Substitutions in a minibinder against an Aspergillus cupin domain protein

The target was a Cupin 2 conserved barrel domain-containing protein from Aspergillus.

Target sequence, possibly one domain of the protein: MPRTETKDTRTFTRPGEVTYILPEPSSSTVTIILPPKSPWTSGSHWHETHTEYLRIIQGAAKVTIQSRTYTYRASDGIIAIPKFVVHEWSRALDDDSDFNDEELVVQEWTDPTDGLKEVFFRNLNSVILEHTGKGWFGSVVFMLQLWTIFHRLDNWPVIVGGPFYVRWMLTHVVVGFGAWVGAFRTGHSSR

Starting 63-residue minibinder: DEELEEHERAYRRFRRAFARKIARRAADPGASLGEYLSDFIDLPILLAMKQAVQLLRQYGYPR

Predicted starting complex, target first:
Amino acid sequence: MPRTETKDTRTFTRPGEVTYILPEPSSSTVTIILPPKSPWTSGSHWHETHTEYLRIIQGAAKVTIQSRTYTYRASDGIIAIPKFVVHEWSRALDDDSDFNDEELVVQEWTDPTDGLKEVFFRNLNSVILEHTGKGWFGSVVFMLQLWTIFHRLDNWPVIVGGPFYVRWMLTHVVVGFGAWVGAFRTGHSSR
Amino acid sequence: DEELEEHERAYRRFRRAFARKIARRAADPGASLGEYLSDFIDLPILLAMKQAVQLLRQYGYPR
């Protein structure tokens, strides 16, 4: 039986998908690393109290901002994503084998630099890595934990595309209600 | 995997029932207040089920 690790609290890895390296105490930058062929995506979402910044250190990322997709590399500098702007990013293409062997290394930070992004990724990874996929009710608990994290930590996943007002209202209703229900449910994981 | 499929099937069943209800309402000019209230309640449930599938697919299971 493989041993579940007591990992360094600053590095979280899902093999084949993603590694997160959380910032040192004096930094606010999270590093996200995607191995070759990683299917990982940030998911389509937006932020309401933070501007997000991405910088590609190595490899190529496919970044979609307001339905426009471009490929970015280290030479493209810093990508700024304003508040309320829907975005999603992942590893760019694969196609040609020449570029498929390289890890994608992305740095992410926000303004204001209040540490919330680190808390978000720490809580997200804790919930994901501790989830075992047990049964229907285990899946429901997992979802309630995710909605609580999204509500508390300024991460608003898109449910349905469309005009801003519709997207905002629908996501807030679902995430807000899910987080409300999750608050009654969480006895042990809230610490 | 099987849990994800169960959630997907539940979502699709609910979505189809909701769509049928809305189609019947469009064909019937005399919809009652109770019918509109039912739609108001069902839509958030449908969206929560949709998002649950999306998030389980993204974070809960290998792809």

All structures and binding effects were predictions from computer-built interfaces, not measurements.

1. Gln51→His changed a residue in the binder's second helix that hydrogen-bonded to target Trp147 and lay against Ile159. The predicted call was better binding, and this variant became the parent. Histidine kept both interactions and also reached target Phe150 and Pro157, although binder Gln58 lost its hydrogen bond to the target's Ser42 backbone. The flat, polar ring probably filled this hydrophobic site more fully while still providing a partner for the tryptophan.

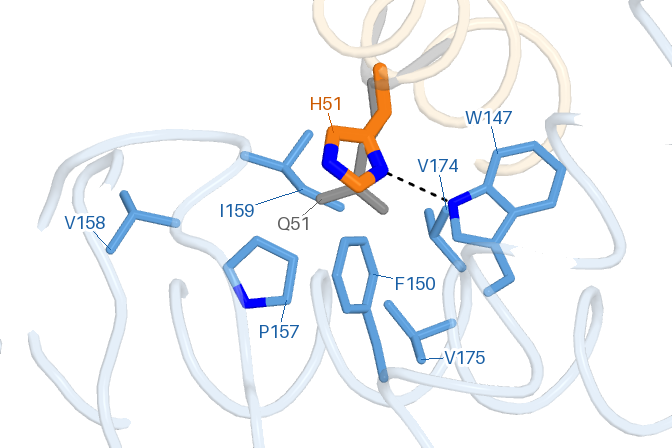
Gln51→His near target Trp147, Phe150, Pro157 and Ile159, with the old side chain gray, the new one orange and target residues blue. Only one of the repeated predictions is pictured each time, with dashes for its possible hydrogen bonds; some don't hold up in repeat predictions, and the text doesn't count them.

2. Tyr59→Gln replaced a second-helix ring that rested against target Leu124, Ile128 and Phe142. Relative to the parent, predicted affinity was far lower. No reliable binding arrangement emerged, so new contacts could not be assigned. A flexible amide was probably a poor substitute for a broad aromatic face among these nonpolar side chains.

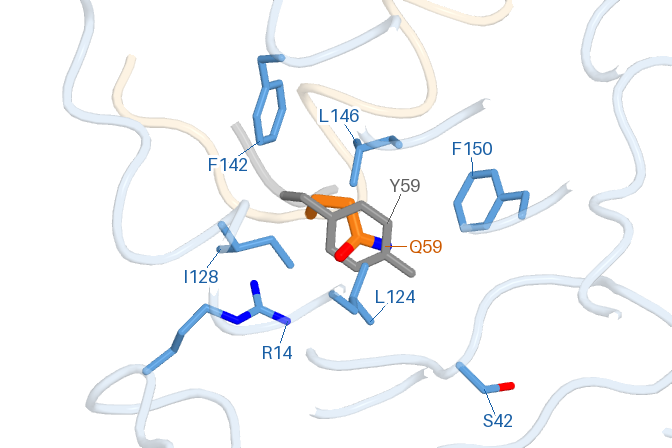
Tyr59→Gln, laid onto the parent's pose, near target Leu124, Ile128 and Phe142.

3. Ala52→Trp enlarged a second-helix methyl group that touched target Met143 and Trp147. Modelled binding worsened sharply, and the variant could not be placed on the target with confidence. The rigid indole may have been too large for the space beside the target helix carrying those residues.

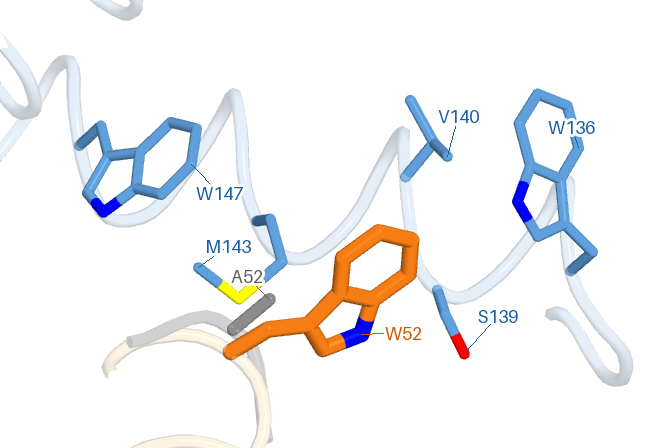
Ala52→Trp beside target Met143 and Trp147.

4. His51→Phe exchanged the binder ring that hydrogen-bonded to target Trp147 and contacted Phe150, Pro157 and Ile159. The model suggested that this left affinity far lower than before, with no dependable geometry for the complex. Glutamine and histidine had both formed the hydrogen bond, which a phenyl ring cannot replace. The site therefore seemed to need a polar atom, though the extra bulk may also have mattered.

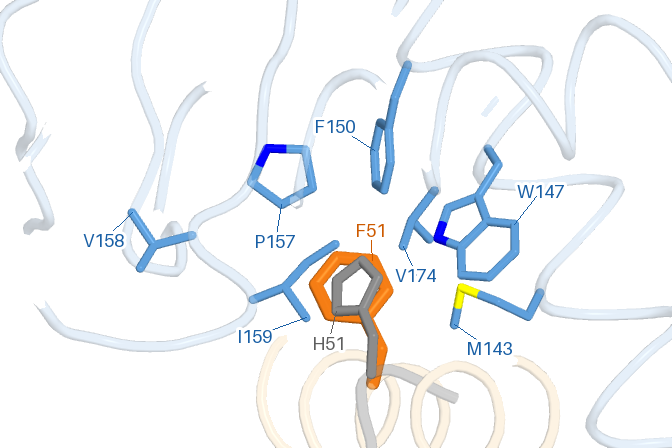
His51→Phe among target Trp147, Phe150, Pro157 and Ile159.

5. Leu55→Gln altered a second-helix residue seated against target Leu146, Trp147 and Phe150. The computed call was much worse, and the variant's position on the target was uncertain. Glutamine is close to leucine in size, so polarity was the likelier problem: burying an amide in this oily patch would strip away its water with little compensation.

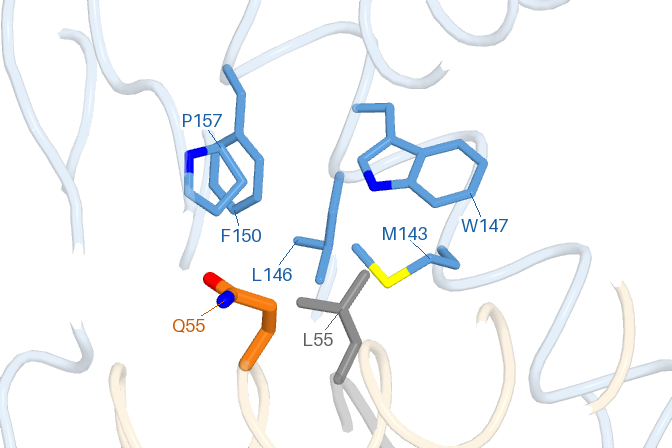
Leu55→Gln facing target Leu146, Trp147 and Phe150.

6. Glu3→Tyr changed a residue near the start of the binder's first helix that touched target Gly135 and hydrogen-bonded to its backbone. Against the parent, the variant's predicted affinity was similar, and the parent was kept. Tyrosine still touched Gly135 but lost the hydrogen bond, while binder His7 gained one to target Trp136. These changes may have offset each other, or the position may simply have been tolerant.

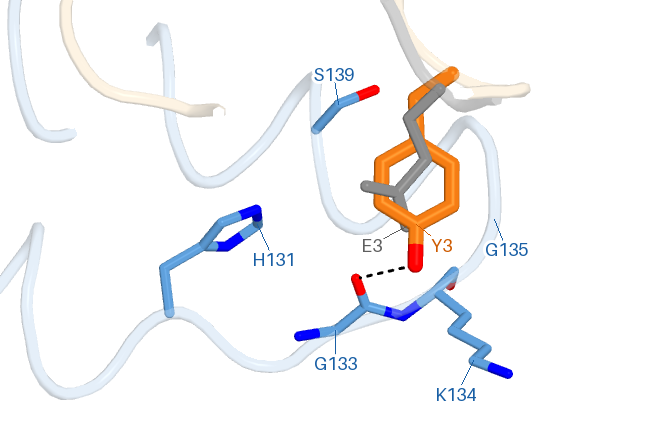
Glu3→Tyr near target Lys134, Gly135 and Ser139.

7. Leu56→Asp put a charge into the second helix where leucine had contacted target Ser139, Phe142 and Met143. Binding was predicted to deteriorate greatly, and the model found no convincing way to seat the variant. A short carboxylate probably lost the hydrophobic contact and was also costly to bury beside phenylalanine and methionine.

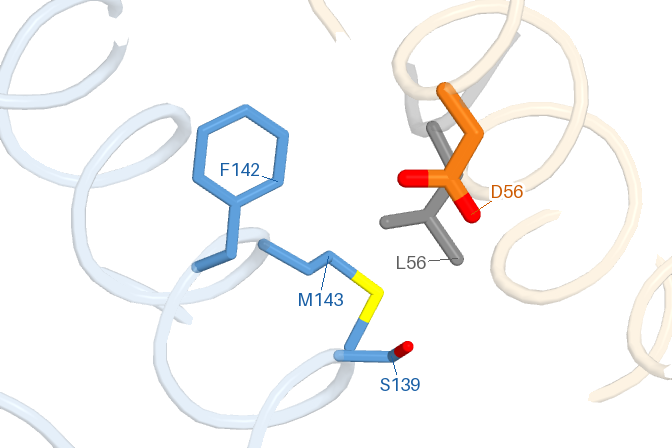
Leu56→Asp next to target Ser139, Phe142 and Met143.

8. Ala48→Phe and Gln54→Leu were made together in the second helix, where the alanine touched target Trp147 and the glutamine only grazed Ile159. The model put affinity lower than before. Phe48 kept Trp147 and reached target Val174 and Phe177, while Leu54 merely brushed Val158 and Ile159. Binder Lys50 and His51 gained contacts, but Glu6, Pro44 and Leu47 lost theirs with target Trp136, Val173 and Val160, respectively. The added bulk may have shifted the binder, although neither substitution could be blamed individually.

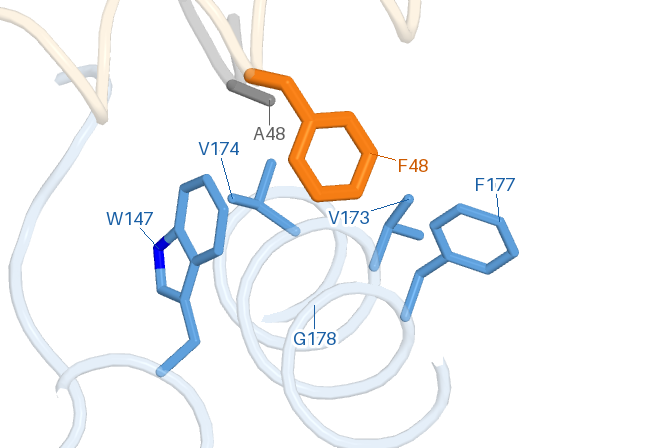
Ala48→Phe near target Trp147, Val174 and Phe177.

9. Arg63→Ala shortened the binder's last residue, which sat in a loop and made only marginal contact with target Glu17. The predicted call was far worse, with no trustworthy placement of the binder. Attraction between arginine and glutamate may have contributed in the parent, but so faint a contact did not explain the size of the drop.

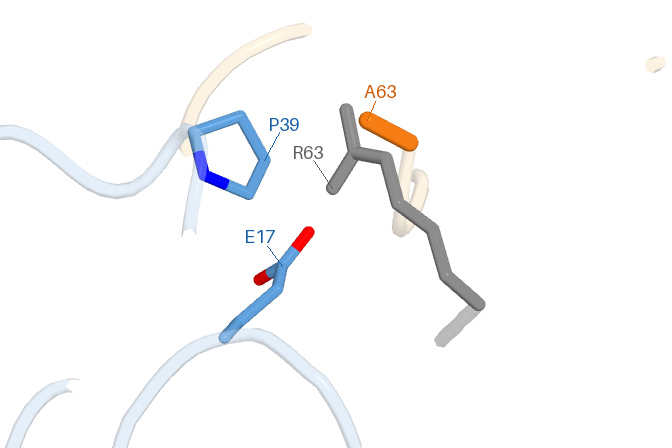
Arg63→Ala, laid onto the parent's pose, near target Glu17 and Pro39.

10. Lys50→Glu reversed the charge of a second-helix residue that hydrogen-bonded to the backbone of target Ile159. Computed affinity was lower than the parent's. Glu50 had no consistent partner on the target, and binder Tyr59 lost contact with target Leu124, though binder His7 gained a hydrogen bond to target Trp136. Lysine had probably donated its bond to a backbone carbonyl, which a carboxylate cannot do.

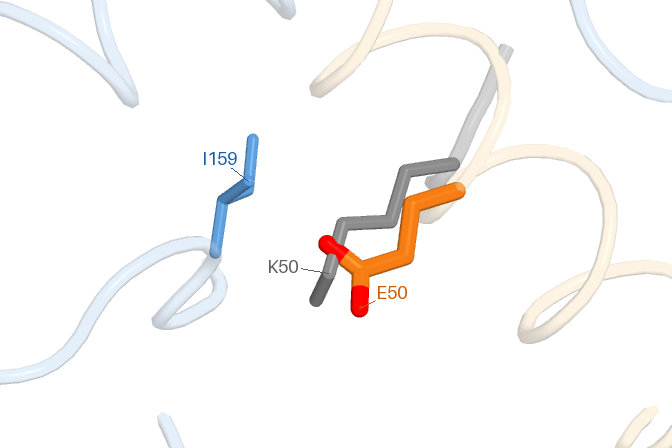
Lys50→Glu beside target Ile159.

11. Glu3→Asn in the first helix was combined with Pro44→Leu in the second. The glutamate had touched target Gly135 and bonded to its backbone, and the proline had rested on target Val173. Modelled binding improved, and the double variant became the parent. Both new residues retained those interactions, while at target Trp136 binder His7 gained a hydrogen bond and binder Glu6 lost contact. Leucine may have steadied the helix by restoring the backbone NH that proline lacks, but the two substitutions' contributions were not separated.

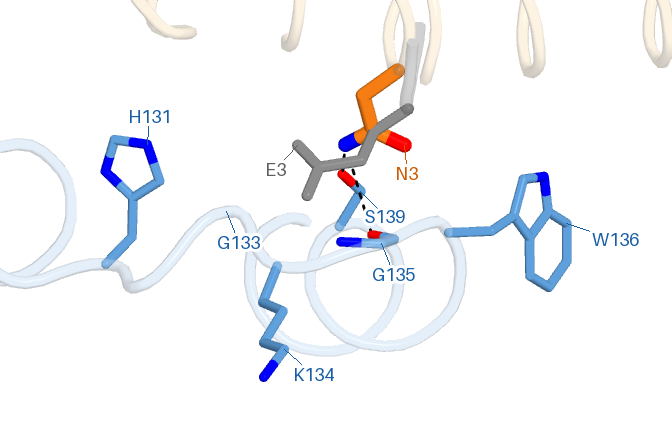
Glu3→Asn near target Gly135, Trp136 and Ser139.

12. Leu56→Thr placed a smaller, uncharged side chain where the binder's leucine met target Ser139, Phe142 and Met143. The model suggested that affinity fell. Thr56 made no lasting target contact, and among other shifts, binder His7 moved its hydrogen bond from target Trp136 to Ser139. The penalty was milder than with aspartate, consistent with a site that needed nonpolar reach and tolerated a charge even less than a hydroxyl.

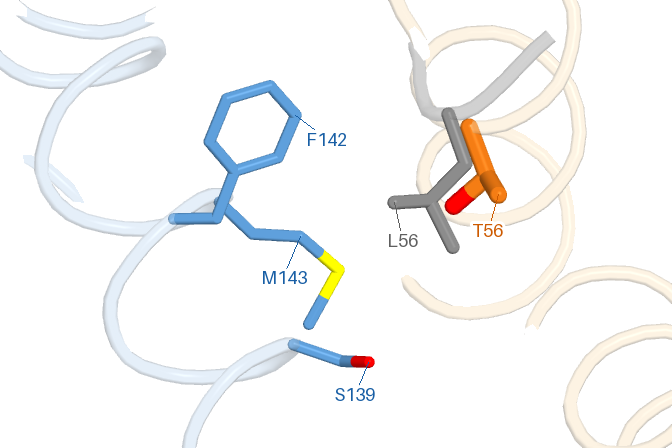
Leu56→Thr next to target Ser139, Phe142 and Met143.

13. Gly60→Ile added a side chain at the end of the binder's second helix, where glycine had no persistent target contact. The computed call was better, and the variant was carried forward as the parent. Ile60 met target Phe142, and binder Ala48 and Pro62 gained contacts with target Trp147 and Glu17, respectively. Binder Leu55 lost contact with target Trp147, as did binder Leu56 with target Met143. Isoleucine probably covered hydrophobic surface that glycine had left open.

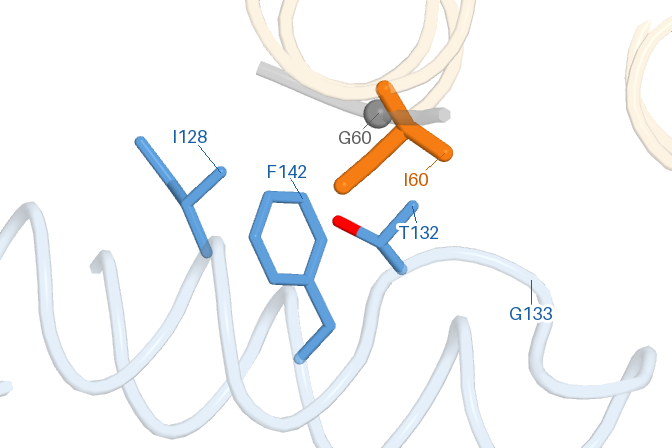
Gly60→Ile near target Ile128 and Phe142.

14. Ala52→Leu lengthened a binder side chain that, in this parent, touched only target Met143. Predicted affinity was higher, making this variant the new parent. Leu52 contacted both Met143 and Ser139 on the target, while binder His7 gained a hydrogen bond to Ser139 and binder Leu47 gained contact with target Ile159. Given the earlier tryptophan result, the space seemed to suit a medium, flexible hydrophobic group better than either a methyl or a large rigid ring.

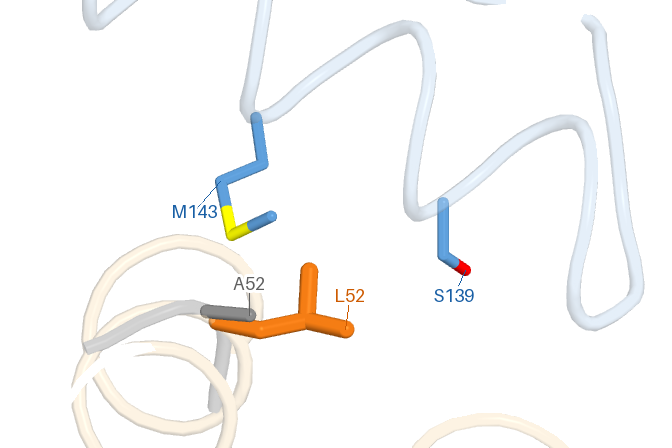
Ala52→Leu beside target Ser139 and Met143.

15. Leu47→Phe introduced a ring where the second-helix leucine lay against target Ile159 and Leu170. Binding was predicted to weaken. Phe47 kept Leu170 but exchanged Ile159 for target Val160. Both side chains are hydrophobic, so shape was the likely difference, with branched leucine fitting these aliphatic neighbors better than a flat ring.

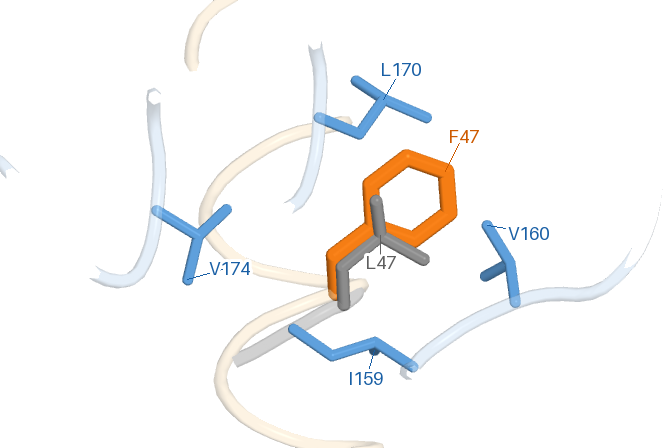
Leu47→Phe among target Ile159, Val160 and Leu170.

16. Phe40→Arg and Leu43→Thr were introduced together in the second helix, where the phenylalanine covered target Met169 and Leu170 and the leucine lightly brushed Leu170. The model left affinity lower than before. Neither new residue held a stable contact with the target. Polar side chains probably suited this nonpolar stretch poorly, and although Phe40 had more contact to lose, its share of the effect was not isolated.

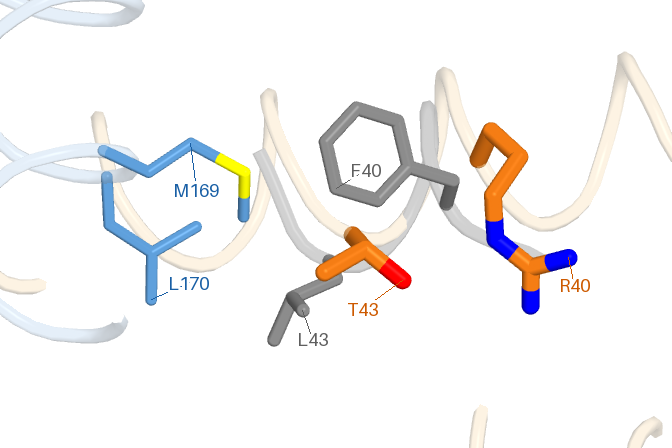
Phe40→Arg and Leu43→Thr near target Met169 and Leu170.

The best design was variant 14, which carried Glu3→Asn, Pro44→Leu, Gln51→His, Ala52→Leu and Gly60→Ile. Its predicted binding was far better than that of the starting design, and its interface was modelled with confidence.

Final sequence: DENLEEHERAYRRFRRAFARKIARRAADPGASLGEYLSDFIDLLILLAMKHLVQLLRQYIYPR

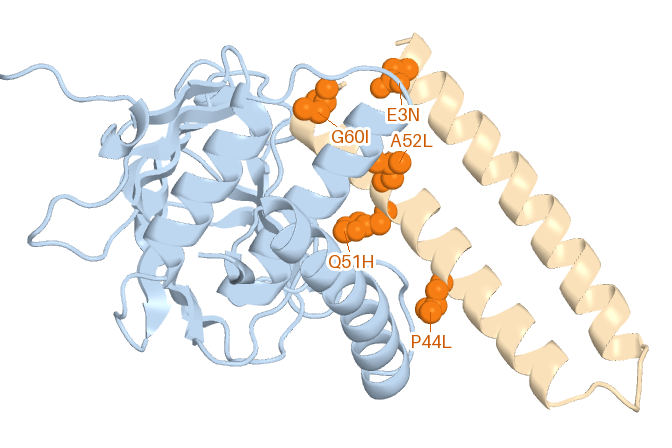
The final complex, with the target pale blue, the binder pale orange and side chains that differ from the start as orange spheres.

Overall, the predictions favored a mostly hydrophobic face along the binder's second helix. It was carried by Leu55 against target Met143, Leu146 and Phe150, Leu56 against target Phe142, and Tyr59 against target Leu124, Ile128, Phe142 and Leu146. Medium aliphatic side chains at binder positions 52 and 60 extended this face, and leucine was preferred to phenylalanine at 47. Binder Phe40 and Leu44 covered target Met169, Leu170 and Val173, though both positions were tested only in double variants.

The favored polar groups had specific partners. Binder position 51 did best with histidine, which combined ring contact with a hydrogen bond to target Trp147, and position 50 favored lysine as a donor to the target's Ile159 backbone. Binder Asn3 and His7 added hydrogen bonds around target Gly135 and Ser139, although position 3 seemed permissive. The predictions also favored keeping binder Arg63, for unclear reasons. They argued against small or flexible polar replacements at binder positions 55, 56 and 59, an acid at 50, a purely nonpolar ring at 51 and a side chain as bulky as tryptophan at 52.